# A nanobody against the tRNA-binding arm of valyl-tRNA synthetase

The target is a bacterial protein containing a valyl-tRNA synthetase tRNA-binding arm domain, and the sequence used may cover only one domain.

Target sequence: MPTGSPKQKVEELLGRRDAIKGEIKRAQAEYEKFSAQNLSVEVREAKADIARLQQRLQQIETALAKLKKYW

The site is largely helical and highly charged, with nonpolar side chains set among arginines and acidic residues. The binder is a 126-residue nanobody.

Starting sequence: QVQLVESGGGLVQAGGSLRLSCAASGNISRLYEMGWYRQTPGSQRELVATIFMRRGPPAGNTNYVDSVKGRFTISGDNAKNTVYLQMSSLKPEDTAVYYCNLIQLPGPGSPDEEYWGQGTQVTVSS

In silico complex, binder last:
């Protein structure tokens, strides 16, 4: 069963997309900072976080694409 | 492996305020998302607010449904794996069971893991 109206789902997903883009920007900034400091463990962790967030962003983008007629 | 305990619900007059808390315990990843949903009988759960959780400050990015913007504030205490929902200017239509939610982001090749609390009743009388 679908949850809520399609327009409500689009509103939710657009908000989630904005939040996750902000998290990616923070993780990218951390990656640059730790790279400049030669902190190899922190660099690997930041890179892994970016990959996790990009995967979730792609899931959100895919769901939004399926709902495009309701934007 | 993750347990969520909500608290802070109750009965309040319209225009009043409540603060919900949800503490997470167990095997929690370094990056995760917590949030609140709400549900009335006969309806599906509706998103209220989310926040990204990470070790250390500052608090992560937030998201709110339009109907609560300006009235509800989600915040996190990352050291305690705890999220709060400050609800203000409450209306009778905010009456619902509020559920805490946690989504772990284990990384590429692994599915996200989603956990729910048992719910806490919020009743706003007119």

All structures and binding outcomes are computational predictions, with no experimental measurements behind them. Numbering is sequential along each chain and follows no antibody scheme.

In the starting model, the binder's CDR1 loop forms salt bridges with target R16, E45, D49 and R56. CDR2 covers target A19, I20, E23 and L53, CDR3 lies against target R52 and R56, and the framework reaches target E12, G15 and R16. Each step changes the parent, meaning the best design so far, and is compared with it.

## The loops around target R52 and L53

In step 1, the variant with L31I in CDR1 and L105E in CDR3 looks, in the prediction, like a worse binder than the parent. Binder I31 rests on target D49 and L53, as the leucine does. Binder E105 gains a salt bridge to target R56 but gives up a backbone hydrogen bond to target R52. Target R56 also exchanges binder E33 and D112 for E113, so the added charge may rearrange existing pairings more than it adds to them. Neither change is isolated, and neither is kept.

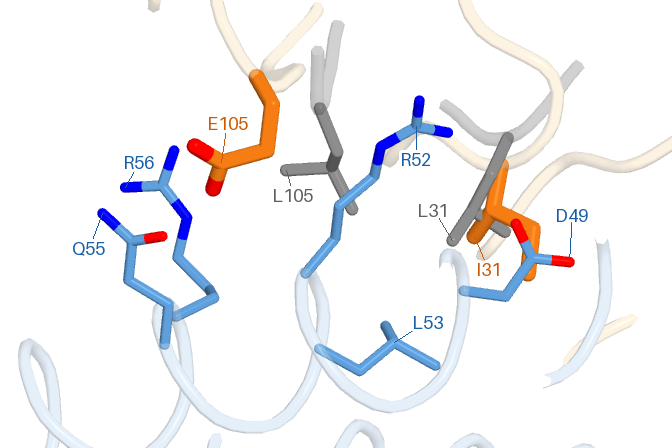
L31I and L105E with target D49, R52, L53, Q55 and R56, showing old side chains in gray, new ones in orange and target residues in blue. Dashes in these pictures mark polar contacts in a single prediction; a bond that most other predictions lack is treated as absent in the text.

Once F52D in CDR2 and S110G in CDR3 are introduced in step 2, the predicted interaction weakens sharply. In the parent, binder F52 covers target A19, I20, E23 and L53, while binder S110 only grazes target Q55. The variant cannot be placed reliably, so its contacts are unknown. A carboxylate facing a nonpolar patch beside target E23 is a plausible cause, although the glycine may contribute. The parent stays.

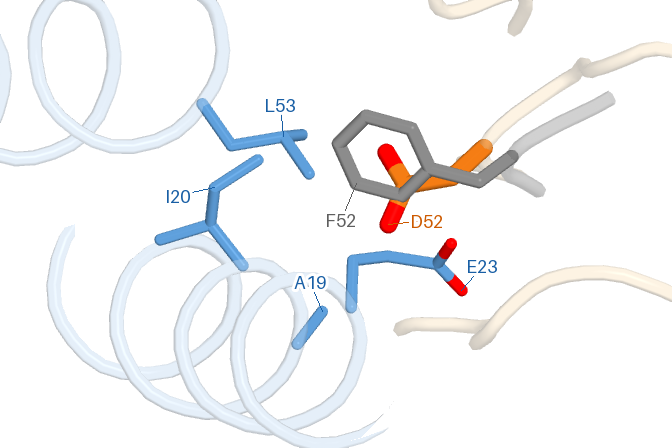
F52D with target A19, I20, E23 and L53.

In step 3, the binder with P108L in CDR3 is predicted to outbind the parent. The proline hardly reaches target Q55, whereas the leucine lies against both target A51 and Q55. Binder L31 and S110 also gain contact with target R52, and binder I103 with target R56. The longer nonpolar side chain probably helps seat the loop on the helix. P108L is carried forward.

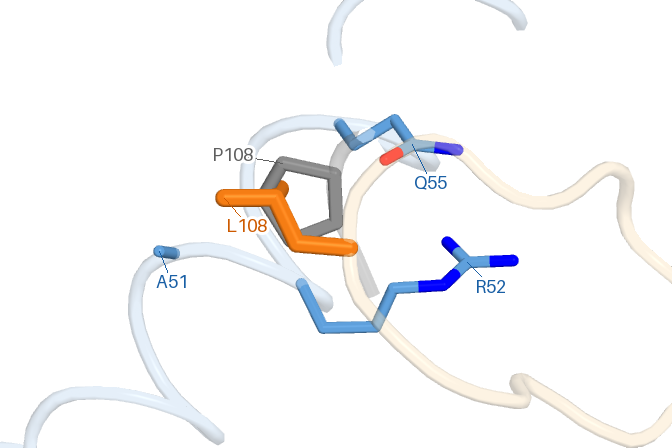
P108L with target A51, R52 and Q55.

What L105E alone produces in step 4 is much weaker predicted binding. Binder L105 lies against target R52 and R56; the glutamate keeps the R52 contact and hydrogen-bonds to target Q55, but leaves R56. Binder Y37 also loses its hydrogen bond to target R16. Despite their charge, the arginines beside this position seem better served by nonpolar packing along their side chains. The change is dropped.

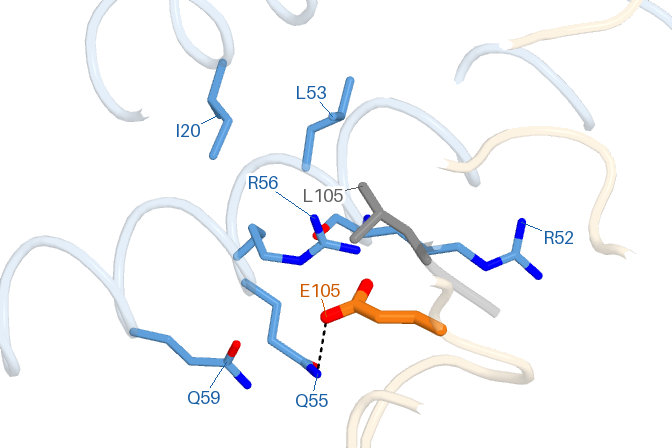
L105E with target I20, R52, L53, Q55, R56 and Q59.

If P58D in CDR2 and L105I are applied, as in step 5, binding is expected to go down. Binder I105 still meets target R52 and R56, but D58 loses the proline's backbone hydrogen bond to target R26. Binder S110 and D112 also lose their links to target R52. Either change could be responsible, and both are discarded.

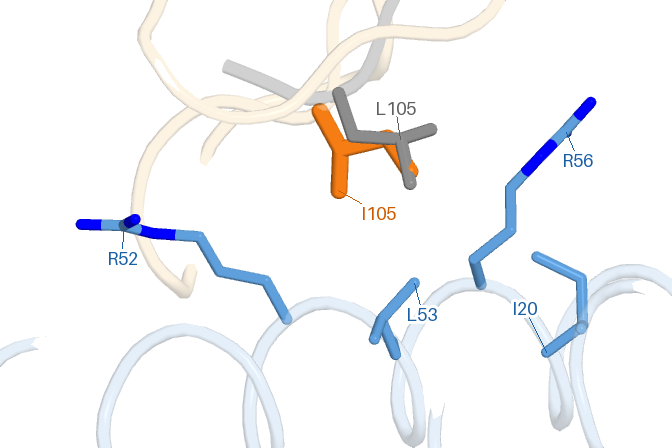
L105I with target I20, R52, L53 and R56.

The L105P variant of step 6 is modelled as a worse binder than the parent. Proline reaches target R52 but not R56, and neighbouring binder P106 loses its backbone hydrogen bond to R52. The short, rigid ring probably lacks leucine's reach and constrains the loop. Leucine stays.

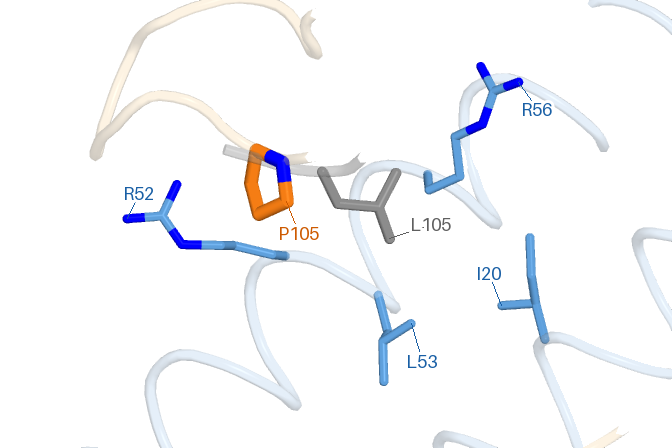
L105P with target I20, R52, L53 and R56.

## CDR1, CDR2 and the surface around target I20

Once L31W in CDR1 and P57V in CDR2 are introduced in step 7, the predicted interaction persists at about the same strength. The tryptophan keeps target D49 and L53, trades target R52 for E23, and hydrogen-bonds to D49. Binder position 57 has no lasting contact either way. Binder R54 loses its salt bridge to target E23, and binder P58 its hydrogen bond to target R26, so gains and losses may cancel. The parent is retained.

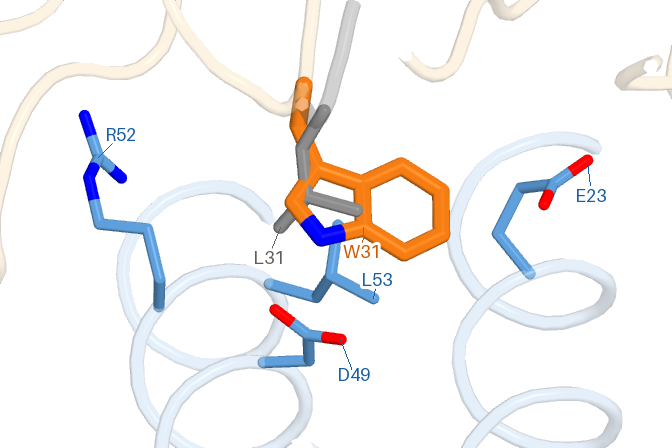
L31W with target E23, D49, R52 and L53.

In step 8, the binder with E33W in CDR1 and P106V in CDR3 is predicted to underperform the parent by a wide margin. Binder E33 forms salt bridges with target R16 and R56, which tryptophan replaces with packing against target R16, A19 and I20. Binder V106 preserves the backbone hydrogen bond to target R52. Lost charge pairing is therefore the likelier cause, though it is not isolated. Both changes are dropped.

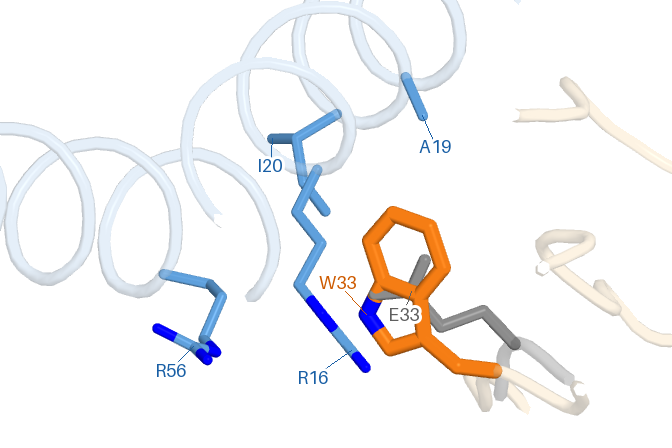
E33W with target R16, A19, I20 and R56.

What F52I produces in step 9 is tighter predicted binding. In this parent, the CDR2 phenylalanine touches target I20, E23 and L53; isoleucine touches A19, I20 and E23. Binder R45 gains a backbone hydrogen bond to target T3, while some contacts elsewhere lapse. A compact, branched side chain may fit this patch better than an aromatic ring. F52I joins P108L in the parent.

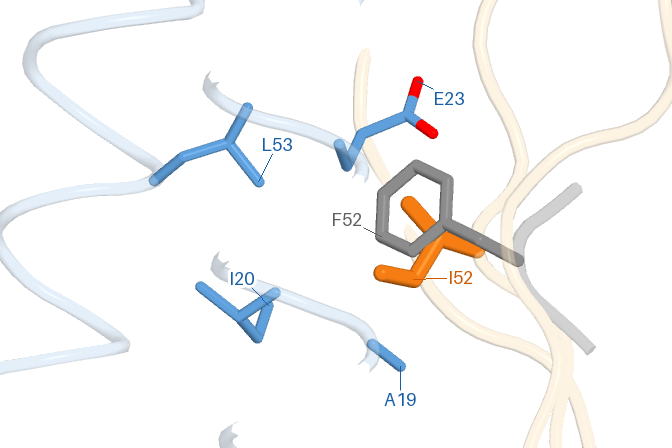
F52I with target A19, I20, E23 and L53.

If G56E is applied to CDR2, as in step 10, computed binding goes down. The glycine only brushes target R26, and the glutamate finds no stable partner. Nearby, binder R54 loses its packing against target A27 and its salt bridge to target D49. Glycine may permit a loop shape that positions this arginine, and it is kept.

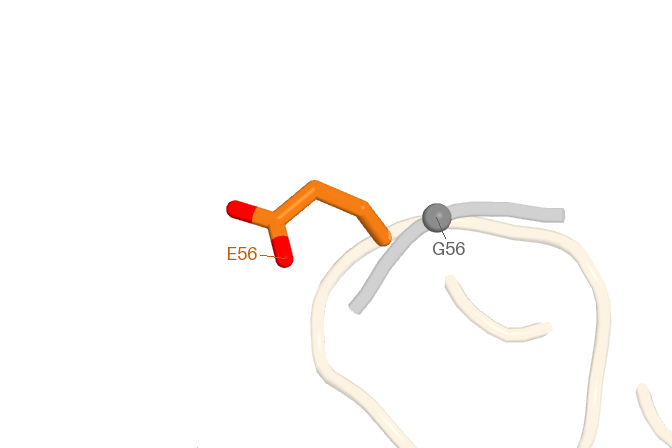
G56E, with the old binder laid onto the new pose and no target residue close enough to be drawn.

## Contacts with target R16, R52 and R56

The P106T variant of step 11 looks like neither a better nor a worse binder than the parent in the prediction. This CDR3 proline makes only marginal contact with target R52 in the current parent, and threonine makes no consistent contact. Binder D112 loses its salt bridge to target R56 without evident cost. The side chain at position 106 seems to matter little here, and the change is not adopted.

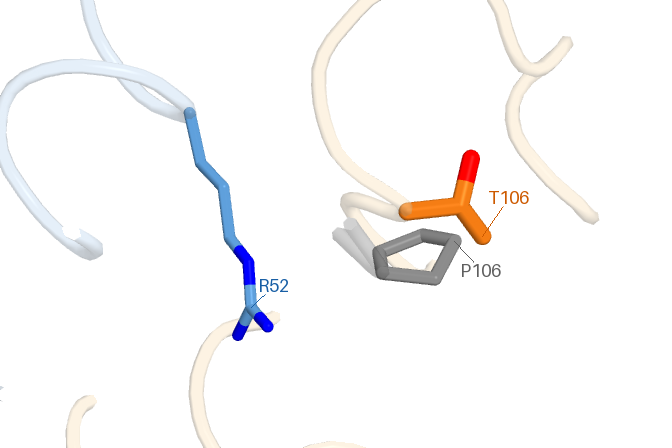
P106T with target R52.

Once L31Q is introduced in step 12, the modelled interaction weakens. The CDR1 leucine rests on target R52 and L53, whereas glutamine hydrogen-bonds to R52 and touches target D49 in place of L53. Binder R54 also loses target A27 and D49. The new hydrogen bond apparently does not repay the loss of nonpolar contact with L53, which isoleucine and tryptophan both preserve. The parent stands.

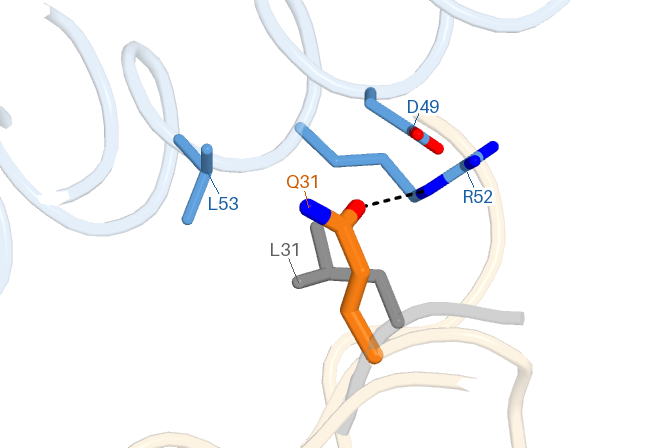
L31Q with target D49, R52 and L53.

In step 13, the binder with R30N and E33Y, both in CDR1, is expected to fall far short of the parent. Binder R30 contacts target E45 and forms a salt bridge with target D49, while asparagine merely skims target R52. Binder Y33 lies against target R16 and I20 but cannot reproduce the glutamate's salt bridges. The result echoes step 8 and suggests that charge pairing matters in CDR1, although the share of each change is unknown. Neither is kept.

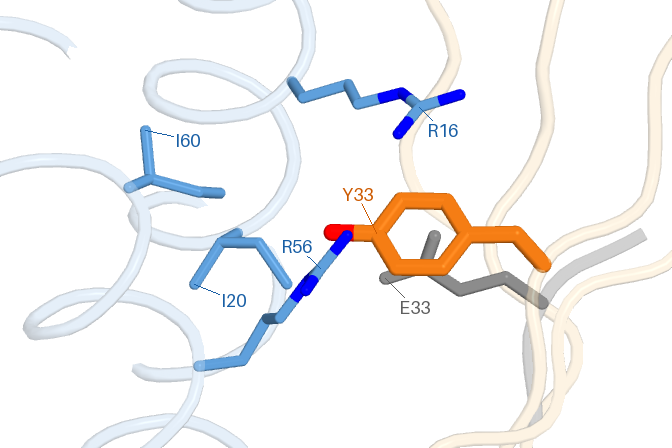
E33Y with target R16, I20, R56 and I60.

What Q104D and S110Y in CDR3 produce together in step 14 is tighter predicted binding. Binder position 104 has no persistent target contact before or after. Binder Y110 keeps the serine's backbone hydrogen bond to target Q55 and adds one to target R52. Elsewhere, binder N101 gains a hydrogen bond to target R16, binder I103 settles against target R56, and binder R55 pairs with target E30. The benefit may come from how the loop sits, and cannot be assigned to either change alone. Both are carried forward.

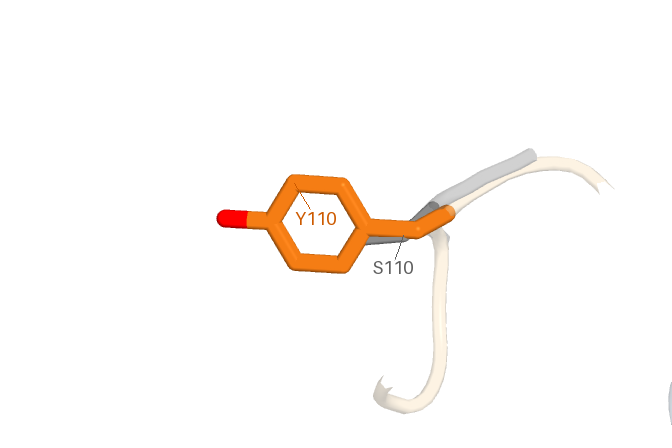
S110Y, with no target residue close enough to be drawn.

If I103T is applied to CDR3, as in step 15, binding is predicted to drop steeply. Isoleucine packs against target R56, while the smaller, polar threonine makes only glancing contact with target R16 and R56. Binder T50 and N101 also lose their hold on R16. The isoleucine probably supports the arrangement around both arginines, and it is retained.

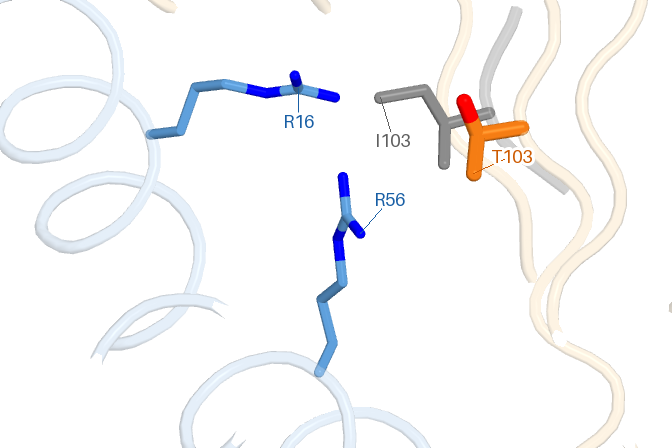
I103T with target R16 and R56.

The T50Q variant of step 16 is modelled as binding about as well as the parent. Glutamine keeps this CDR2 position's packing against target R16 and adds a hydrogen bond to it. However, binder N101 loses its own bond to R16, and the other step 14 gains at binder I103 and R55 disappear. The exchange seems roughly even, and the parent stays.

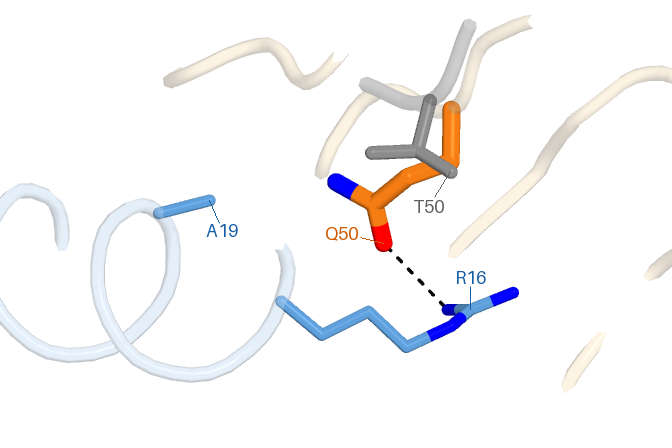
T50Q with target R16 and A19.

Once I52L in CDR2 and P106S in CDR3 are introduced in step 17, the predicted interaction weakens greatly. Leucine meets target A19, I20 and E23 just as isoleucine does, while serine loses the proline's backbone hydrogen bond to target R52. Binder E33 loses its salt bridge to target R56, and binder Y37 separates from target E12. The local contacts do not readily explain so large an effect. The earlier tolerance of P106T hints at side-chain shape at binder position 52, but neither change is isolated. Both are discarded.

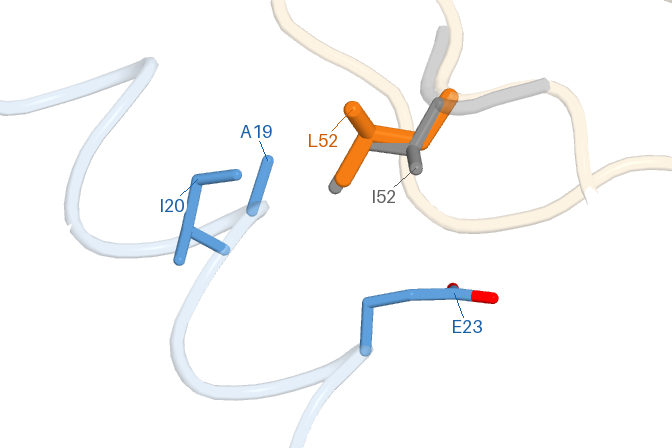
I52L with target A19, I20 and E23.

## The whole interface

The best design is that of step 14, carrying F52I, Q104D, P108L and S110Y. It is predicted to bind far better than the starting design, and its interface is modelled with confidence.

Final sequence: QVQLVESGGGLVQAGGSLRLSCAASGNISRLYEMGWYRQTPGSQRELVATIIMRRGPPAGNTNYVDSVKGRFTISGDNAKNTVYLQMSSLKPEDTAVYYCNLIDLPGLGYPDEEYWGQGTQVTVSS

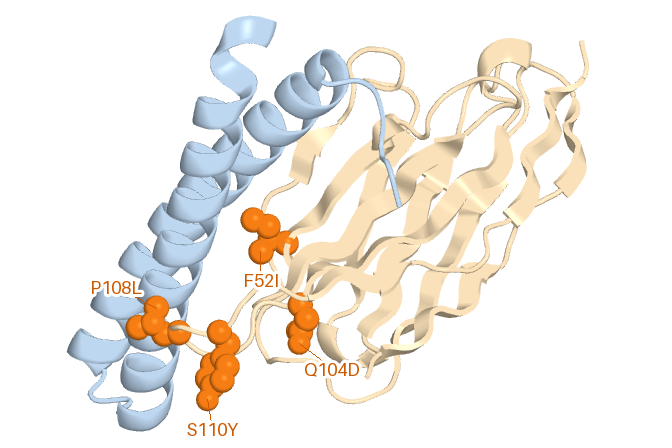
The whole final complex, with the target in pale blue, the binder in pale orange and side chains that differ from the start as orange spheres.

The predictions favor a binder that meets the target's arginines with both charge and nonpolar packing. Binder E33 pairs with target R16 and R56, and binder D112 with target R52 and R56. Binder I103 and L105 supply the packing, and the large losses from single changes make these the best-supported requirements. On the acidic side, binder R30, R54 and R55 pair among target E23, E30 and D49.

The predictions also favor isoleucine at binder position 52 over target A19 and I20, leucine at 108 against target A51 and Q55, and a hydrophobic residue at 31 against target L53. Binder D104 and Y110 are favored as a pair, and glycine is preferred to glutamate at 56.

They disfavor polar replacements at binder positions 31, 103 and 105, and proline at 105. Less certainly, because the changes come in pairs, they disfavor aromatic residues at 33 and aspartate or leucine at 52. An added hydrogen bond or salt bridge is not expected to help when it displaces packing or charge pairs already in place.